# Redesigning a nanobody against a lipocalin-like protein

Target, a lipocalin-like domain-containing protein from Pseudomonadota: MVRQRFQPLFLSLLFSLSTLSACATSTSSTATPTADGIWDFTMSSPFGAVNAVVTLDTSGDALVGTFDLGNGRLWAIEEGVASTNEITFRIDRDGSPMVYDMSGTVNGATIVGIARAMGAEAPWSMTRKD

Starting nanobody: EVQLVESGGGLVKPGGSLRLSCAASGFTVSSYGMAWFRQAPGKEREFVSAIRIDGVIFYADSVKGRFTISRDNAKNSLYLQMNSLRAEDTAVYYCAAFVITVGDTIYFYWGQGTLVTVSS

In silico complex, binder last:
């Protein structure tokens, strides 16, 4: 007993070159919001209110910037990362035991986020100034 | 000269309640921000609740709805009412006063702590 699987091939199948699933997965990643610019920052925390003018610059995945609190006080951001519309960074307040771990989401003219320090959380927001 | 003395800690079963007190001396509680922190064995000290000088109150998410901070200016004291206690609330609880200096530095004055144990 011979089991043969012959199916006649129609020659017309050679023309069904379906360009299926051209993985046109090229999403427009250029729609990624940018954190670059100058922002008005506000936060109300258990330990005080913070108002600052924030300058942010991205280079690849790196985020650098400063918080200008007025009166010559500047806080440099540390360990800044920008990925798509998300940013994370740290702020070490000069002369304070508090280090803020900051995370935020960029939505065009607004960034909203959370600061964490010593187990406390505070929401913050930035509004584009430039 | 500045002192914060906590009391009211103890052993309580899960679901129970405790009221912590913090008596201040050497300063007026209404002139400072006041806070409760806690430290469980092997963990860092963490925020529980605060009342700012302007009267705005904050809670850690883990205690929100179960704990209530208050102060009594006539008794120069801070309180923490703790309800619906859980094993995770077991810690030494610290009263703190805080001030923000001209340079935006936050300085804390700490009490000695009171132990809260939540156990079956």
């Amino acid at each position: 007993m011979v089991r043969q699987r012959f199916q006649p091939l129609f020659l017309s199948l050679l023309f069904s070159l379906s360009t299926l699933s051209a993985c046109a997965t090229s999403t427009s990643s250029t729609a990624t919001p940018t954190a670059d610019g100058i922002w008005d920052f506000t936060m109300s925390s258990p330990f005080g209110a913070v108002n600052a003018v924030v300058t942010l610059d991205t280079s690849g995945d790196a985020l650098v910037g400063t918080f200008d609190l007025g009166n010559g006080r500047l806080w440099a951001i540390e360990e800044g990362v920008a990925s798509t519309n998300e940013i994370t960074f740290r702020i070490d307040r000069d002369g304070s035991p508090m280090v803020y771990d900051m995370s935020g989401t960029v939505n065009g003219a607004t960034i909203v986020g959370i600061a964490r320090a010593m187990g406390a959380e505070a929401p913050w927001s930035m509004t584009r100034k430039d | 000269e500045v002192q914060l003395v906590e009391s009211g800690g103890g052993l309580v079963k899960p679901g129970g309640s405790l009221r912590l007190s913090c008596a201040a001396s050497g300063f007026t509680v209404s002139s400072y921000g006041m806070a409760w922190f806690r430290q469980a064995p092997g963990k860092e000290r963490e925020f529980v609740s605060a009342i700012r000088i302007d009267g705005v109150i904050f809670y850690a998410d883990s205690v929100k709805g179960r704990f209530t901070i208050s102060r009594d200016n006539a008794k120069n004291s801070l309180y923490l009412q703790m309800n619906s206690l859980r094993a995770e609330d077991t810690a030494v609880y610290y009263c703190a006063a805080f001030v923000i200096t001209v340079g935006d530095t936050i300085y804390f004055y700490w009490g000695q702590g009171t132990l809260v144990t939540v156990s079956s």

The site comprised target residues Ser44 to Val50, with Pro46 and Phe47 in a loop, together with Met98, Met118 and their neighbours, and a more polar area including Asn71, Arg73, Arg93 and Ser96. The nanobody met it through its framework, CDR2 and CDR3.

Structures, and judgements of whether binding rose, fell or held, were all computed rather than measured. Numbering runs sequentially along each chain, without an antibody scheme, and residues belong to the binder unless marked as the target's.

## 1. Ile100→Val and Gly103→Tyr

In CDR3, Ile100 had grazed target Phe47 and Gly48, and Gly103 had grazed target Arg73. Once both replacements were introduced, the predicted interaction strengthened, and this design became the running best. Val100 only brushed target Phe47 and Arg93, and Tyr103 found no lasting partner, so the contacts did not explain the gain.

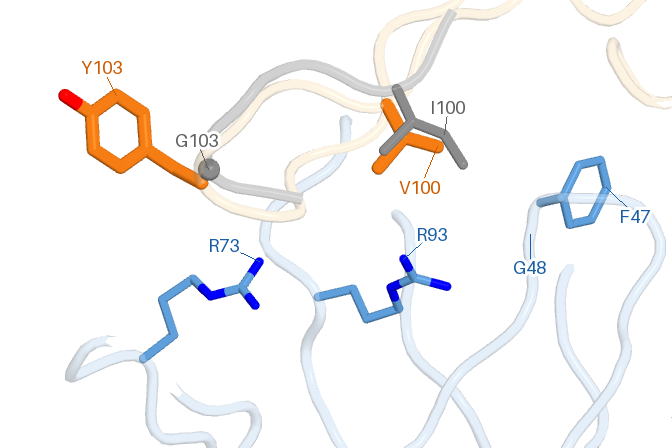
Ile100→Val and Gly103→Tyr, with old side chains in gray, new ones in orange, and target Phe47, Gly48, Arg73 and Arg93 in blue. These views use one predicted model apiece and draw its polar contacts as dashes; the text goes by what most predictions agree on, which may be fewer bonds.

## 2. Ser31→Asp and Asp104→Gly

Ser31 in CDR1 had no regular contact, while Asp104 in CDR3 formed a salt bridge with target Arg73 and rested on target Trp75. Carrying both replacements, the binder was impaired in predicted binding, and neither was kept. Asp31 stayed unengaged, Gly104 made a backbone hydrogen bond to target Arg93, and Tyr103 settled against target Arg73. The cost could not be assigned to either replacement alone.

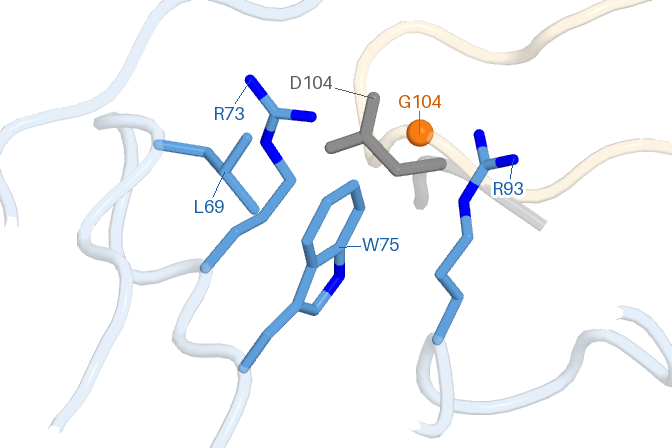
Asp104→Gly beside target Leu69, Arg73, Trp75 and Arg93.

## 3. Val100→Met, Thr105→Asn and Ile106→Val

Within CDR3, Val100 had brushed target Phe47 and Arg93, Thr105 had brushed target Arg93 and Asp94, and Ile106 lay against target Arg93 and Met98. As modelled, the trio was a gain for binding and was carried forward. Met100 reached target Gly48, Asn105 met target Ser96, Val106 sat on target Phe47 and Met98, and Phe108 added target Pro97. Methionine's reach and valine's compactness may together have improved the fit.

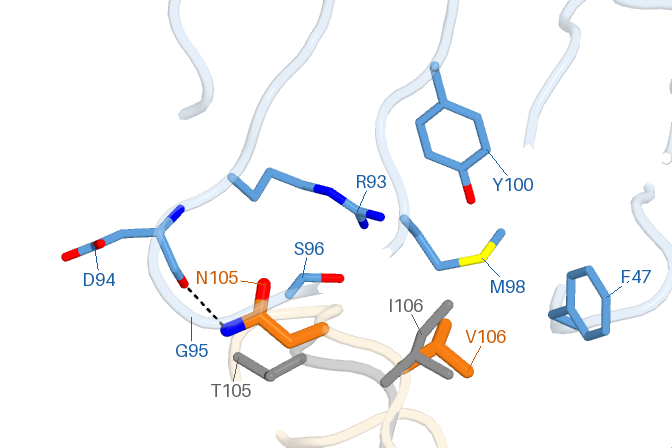
Ile106→Val and Thr105→Asn among target Phe47, Arg93, Ser96 and Met98.

## 4. Ala50→Tyr, Tyr103→Ala and Phe108→Leu

Ala50 in CDR2 had lightly touched target Pro46, as Tyr103 had target Arg73 and Trp75. Phe108 in CDR3 nestled among target Phe47, Pro97, Met98 and Met118. The variant behaved in prediction as a severely compromised binder and was dropped. It could not be placed reliably on the target. Crowding at position 50 or loss of the ring at 108 could have been responsible.

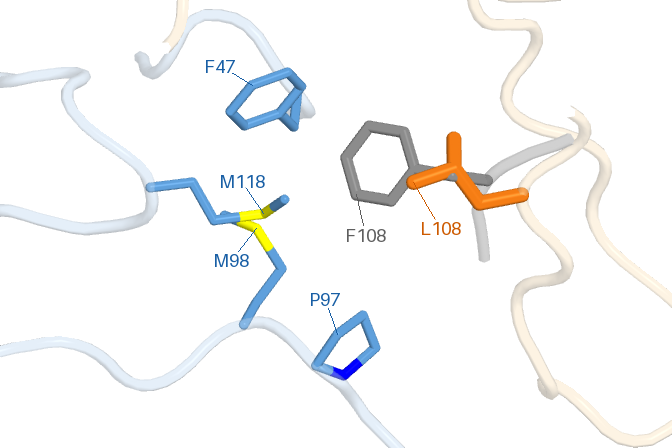
Phe108→Leu, overlaid on the earlier design's pose, with target Phe47, Pro97, Met98 and Met118.

## 5. Arg52→Pro and Phe108→Tyr

Arg52 in CDR2 had hydrogen-bonded to target Ser44 and the backbone of target Ser45, lying along target Pro46 and Gly48. Phe108 occupied its hydrophobic patch. This pair, compared with the running best, was predicted to reduce affinity sharply and was discarded. No trustworthy binding geometry emerged. Proline cannot supply arginine's hydrogen bonds, and tyrosine brings a hydroxyl into nonpolar surroundings, so either might have hurt.

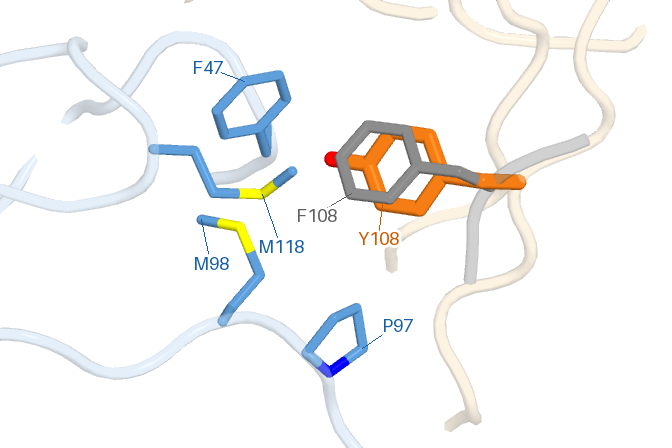
Phe108→Tyr, overlaid on the earlier design's pose, with target Phe47, Pro97, Met98 and Met118.

## 6. Ile53→Leu and Asp104→Gly

Ile53 in CDR2 had no consistent partner. Asp104 touched target Leu69 and Trp75, with a salt bridge to target Arg73 and a backbone hydrogen bond to target Arg93. The variant was expected to keep roughly the affinity of the running best, which remained design 3. Leu53 stayed unengaged, Gly104 retained the backbone bond, Arg52 added target Phe47, and Tyr103 met target Asn71. The salt bridge appeared dispensable here, perhaps offset by these contacts.

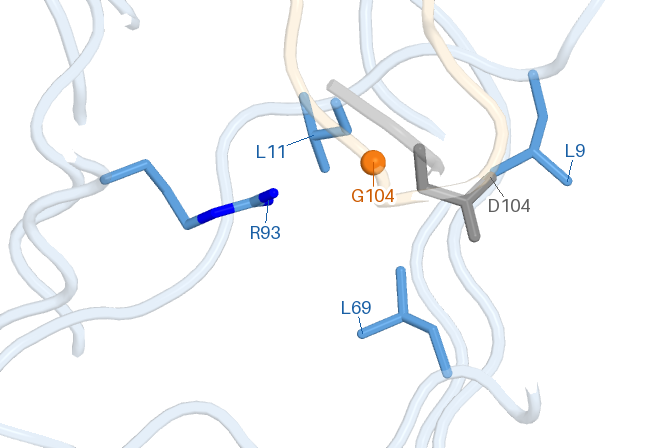
Asp104→Gly, with the old binder overlaid on the new pose, near target Leu69 and Arg93.

## 7. Val102→Pro and Asn105→Thr

In CDR3, Val102 had skimmed target Arg73, and Asn105 rested on target Ser96. With these replacements introduced, the computed interaction weakened, so design 3 stood. Pro102 made a backbone hydrogen bond to target Arg73, but Thr105 held no stable contact. Losing touch with target Ser96, or stiffening the loop with proline, may have outweighed the new bond.

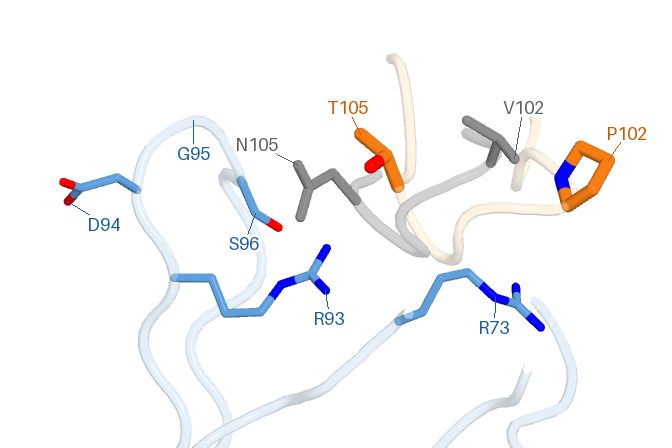
Asn105→Thr and Val102→Pro with target Arg73, Arg93 and Ser96.

## 8. Asp104→Gly and Tyr107→Glu

Asp104 still engaged target Leu69, Arg73, Trp75 and Arg93, while Tyr107 in CDR3 just reached target Gly95. Carrying this pair, the binder was improved in predicted binding and became the running best. Gly104 kept only the backbone bond to target Arg93, and Glu107 had no persistent partner. However, Met100 gained target Val50, and Val102 formed a backbone hydrogen bond to target Asn71. Since Asp104→Gly had brought no gain in its other pairings, the benefit probably involved Glu107, perhaps through a resettling of the loop.

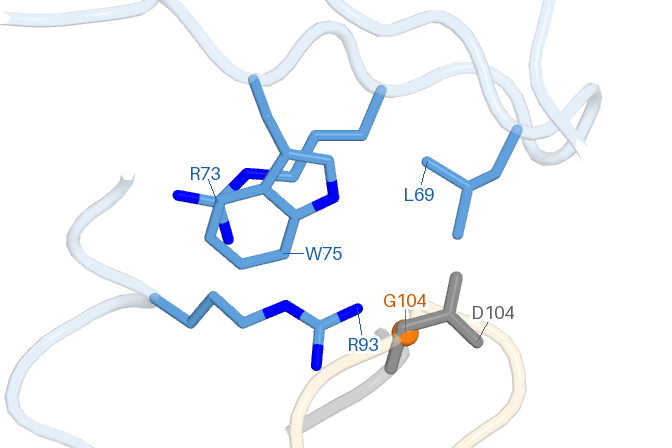
Asp104→Gly with target Leu69, Arg73, Trp75 and Arg93.

## 9. Arg52→Gln and Met100→Ser

Arg52 had hydrogen-bonded to target Ser44 and Ser45, and Met100 lay over target Gly48 and Val50. By the prediction, this pair was a loss for binding and was set aside. The binder shifted: Gln52 bonded to the backbone of target Ser45 and Pro46, Ser100 bonded to that of target Phe47, and Val102 lost its bond to target Asn71. The shorter polar side chains apparently could not replace arginine's reach and methionine's nonpolar packing.

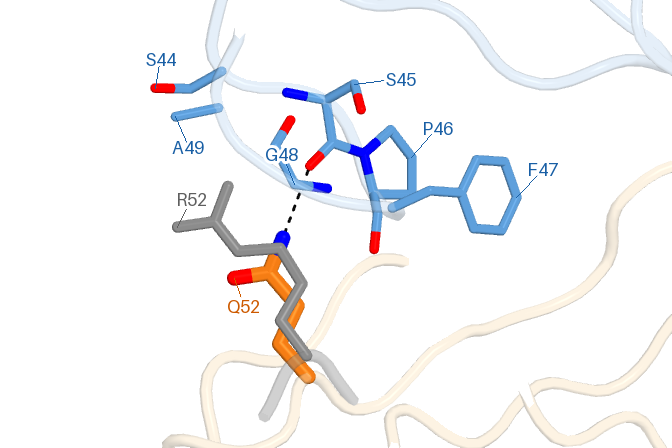
Arg52→Gln along target Ser44 through Ala49.

## 10. Arg52→Leu and Phe98→Gln

Arg52 had held the same two target serines, while Phe98 in CDR3 pressed against target Phe47. The variant was modelled as a greatly compromised binder, leaving design 8 in place. Its position on the target was too uncertain to read contacts from. Removing side-chain hydrogen bonding at 52 and aromatic packing at 98 plausibly mismatched both spots.

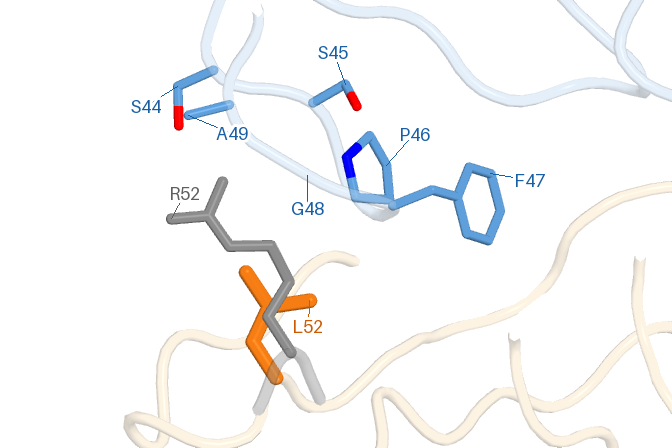
Arg52→Leu, overlaid on the earlier design's pose, along target Ser44 through Ala49.

## 11. Tyr103→Asp and Gly104→Ala

Tyr103 had leaned on target Asn71 and Arg73, with a backbone hydrogen bond to target Trp75, and Gly104 had one to target Arg93. Relative to the running best, the pair was predicted to enhance affinity, and both were kept. Asp103 hydrogen-bonded to target Asn71, which Val102 released, and took over the backbone bond to target Arg93. Ala104 touched target Val50 and made a backbone bond to target Tyr100. Met100 added target Phe47, and Asn105 hydrogen-bonded to target Ser96. A short polar side chain followed by a methyl group may have seated the loop more closely.

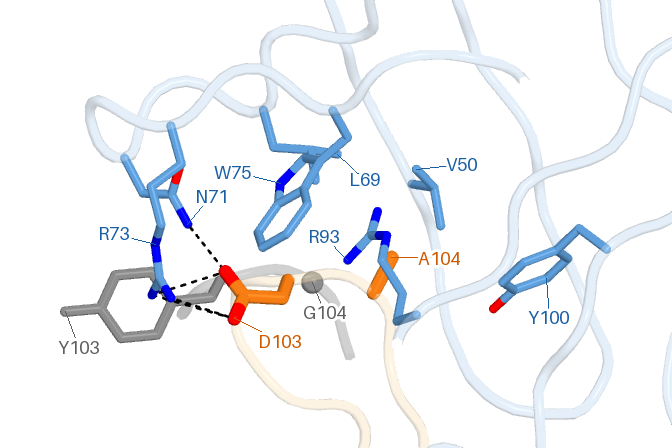
Tyr103→Asp and Gly104→Ala with target Val50, Asn71, Arg73, Trp75, Arg93 and Tyr100.

## 12. Asp103→Glu and Asn105→Trp

Asp103 had bonded to target Asn71 and Arg93, and Asn105 to target Ser96. The variant was expected to lose affinity and was not retained. Glu103 formed a salt bridge with target Arg73, and Trp105 lay against target Arg93. These larger residues seemingly offered less than the hydrogen bonds they displaced.

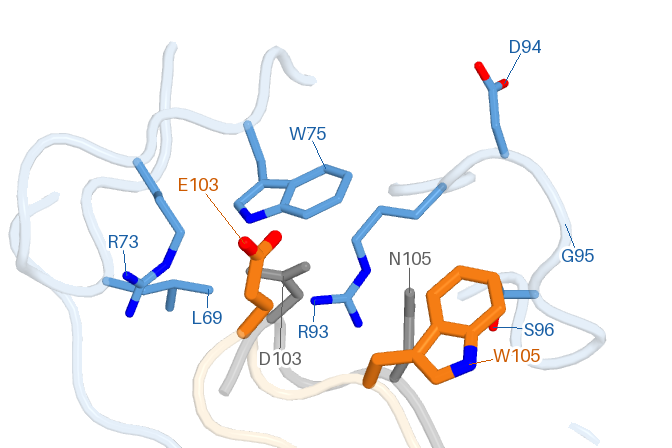
Asp103→Glu and Asn105→Trp with target Arg73, Arg93 and Ser96.

## 13. Arg52→Lys, Met100→Ile and Asp103→Ala

Arg52 had engaged target Ser44 to Pro46, Met100 covered target Phe47, Gly48 and Val50, and Asp103 bonded to target Asn71 and Arg93. Once all three were replaced, the predicted interaction weakened greatly, and design 11 stood. No dependable complex was obtained. Lysine keeps the charge but lacks arginine's spread of hydrogen-bond donors, isoleucine reaches less far than methionine, and alanine has no carboxylate. Any of these could have contributed.

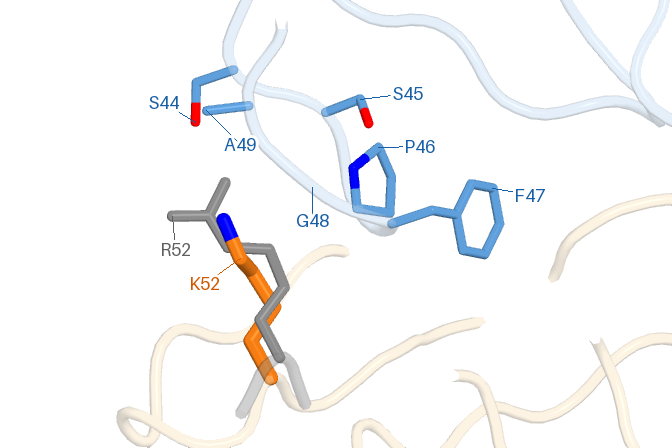
Arg52→Lys along target Ser44 through Ala49.

## 14. Asn105→Pro and Val106→Glu

Asn105 had bonded to target Ser96, and Val106 sat on target Phe47 and Met98. Carrying these replacements, the binder was heavily impaired in computed binding and was dropped. Pro105 met target Arg93, while Glu106 merely skirted target Gly95 and Pro97. Asp103 lost its bond to target Arg93, Ala104 left target Val50, and Phe108 left target Met118. A charge at a hydrophobic spot, next to a rigid proline, probably disturbed much of CDR3.

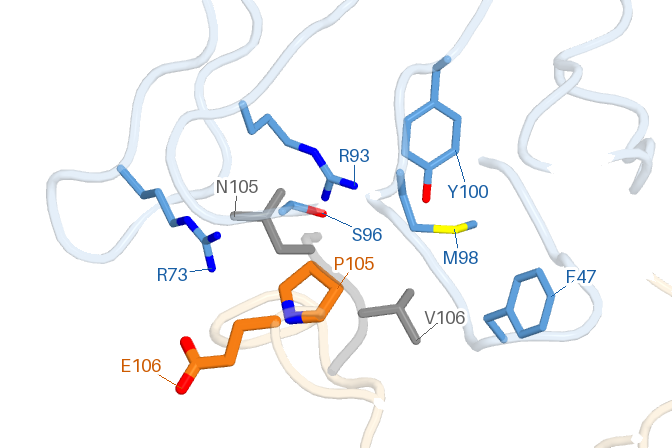
Val106→Glu and Asn105→Pro with target Phe47, Arg93, Ser96 and Met98.

## 15. Met100→Val and Ala104→Asp

Met100 had spanned target Phe47, Gly48 and Val50, and Ala104 engaged target Val50 and Tyr100. As modelled, the pair was a loss for binding and was not kept. Val100 only grazed target Phe47, Asp104 restored the salt bridge to target Arg73 and the backbone bond to target Arg93, and Phe58 in CDR2 gained target Ser44. The lost packing around target Val50 likely mattered more than the charge pairing.

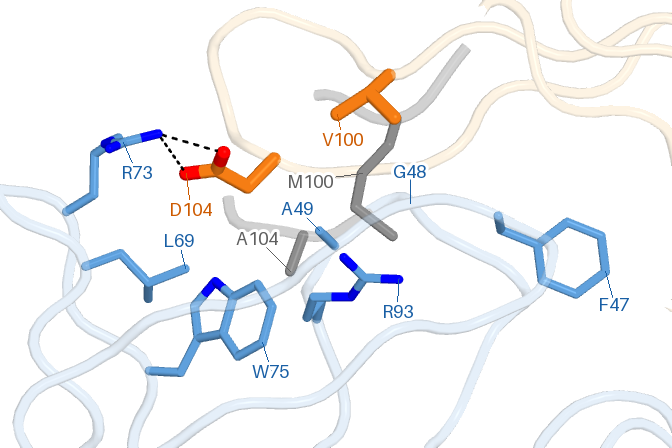
Ala104→Asp and Met100→Val with target Phe47, Gly48, Arg73 and Arg93.

## The final design

Design 11 was the overall best, with far better predicted binding than the start, although its modelled interface was only moderately certain. It carried Ile100→Met, Gly103→Asp, Asp104→Ala, Thr105→Asn, Ile106→Val and Tyr107→Glu, all in CDR3.

Final sequence: EVQLVESGGGLVKPGGSLRLSCAASGFTVSSYGMAWFRQAPGKEREFVSAIRIDGVIFYADSVKGRFTISRDNAKNSLYLQMNSLRAEDTAVYYCAAFVMTVDANVEFYWGQGTLVTVSS

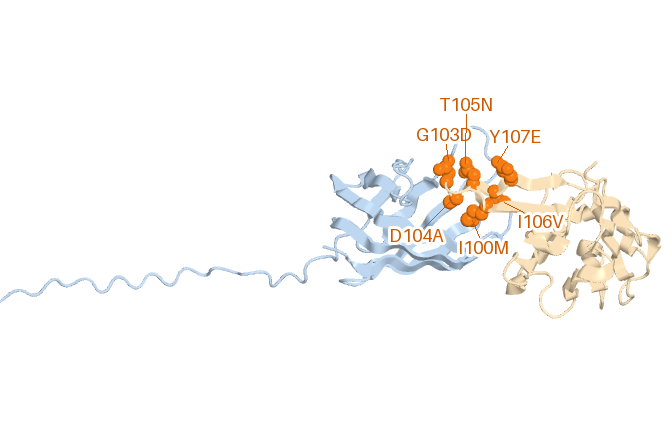
The final complex, with the target pale blue, the binder pale orange, and side chains that differ from the start as orange spheres.

## What this target wants

The predictions favored hydrophobic cover for target Phe47, Met98 and Met118, supplied by Phe98, Val106 and Phe108 alongside the never-varied framework residues Phe37, Phe47 and Trp110. They also favored arginine at 52, bonding to target Ser44 and Ser45, and a long nonpolar methionine at 100. Along CDR3, they preferred short hydrogen-bonding residues at 103 and 105, flanking a small alanine at 104.

They disfavored designs that replaced Arg52 or Phe108, made 98 polar, put a charge at 106, or traded close packing and hydrogen bonds for a salt bridge to target Arg73. Every design combined replacements, so these single-position preferences remain inferences.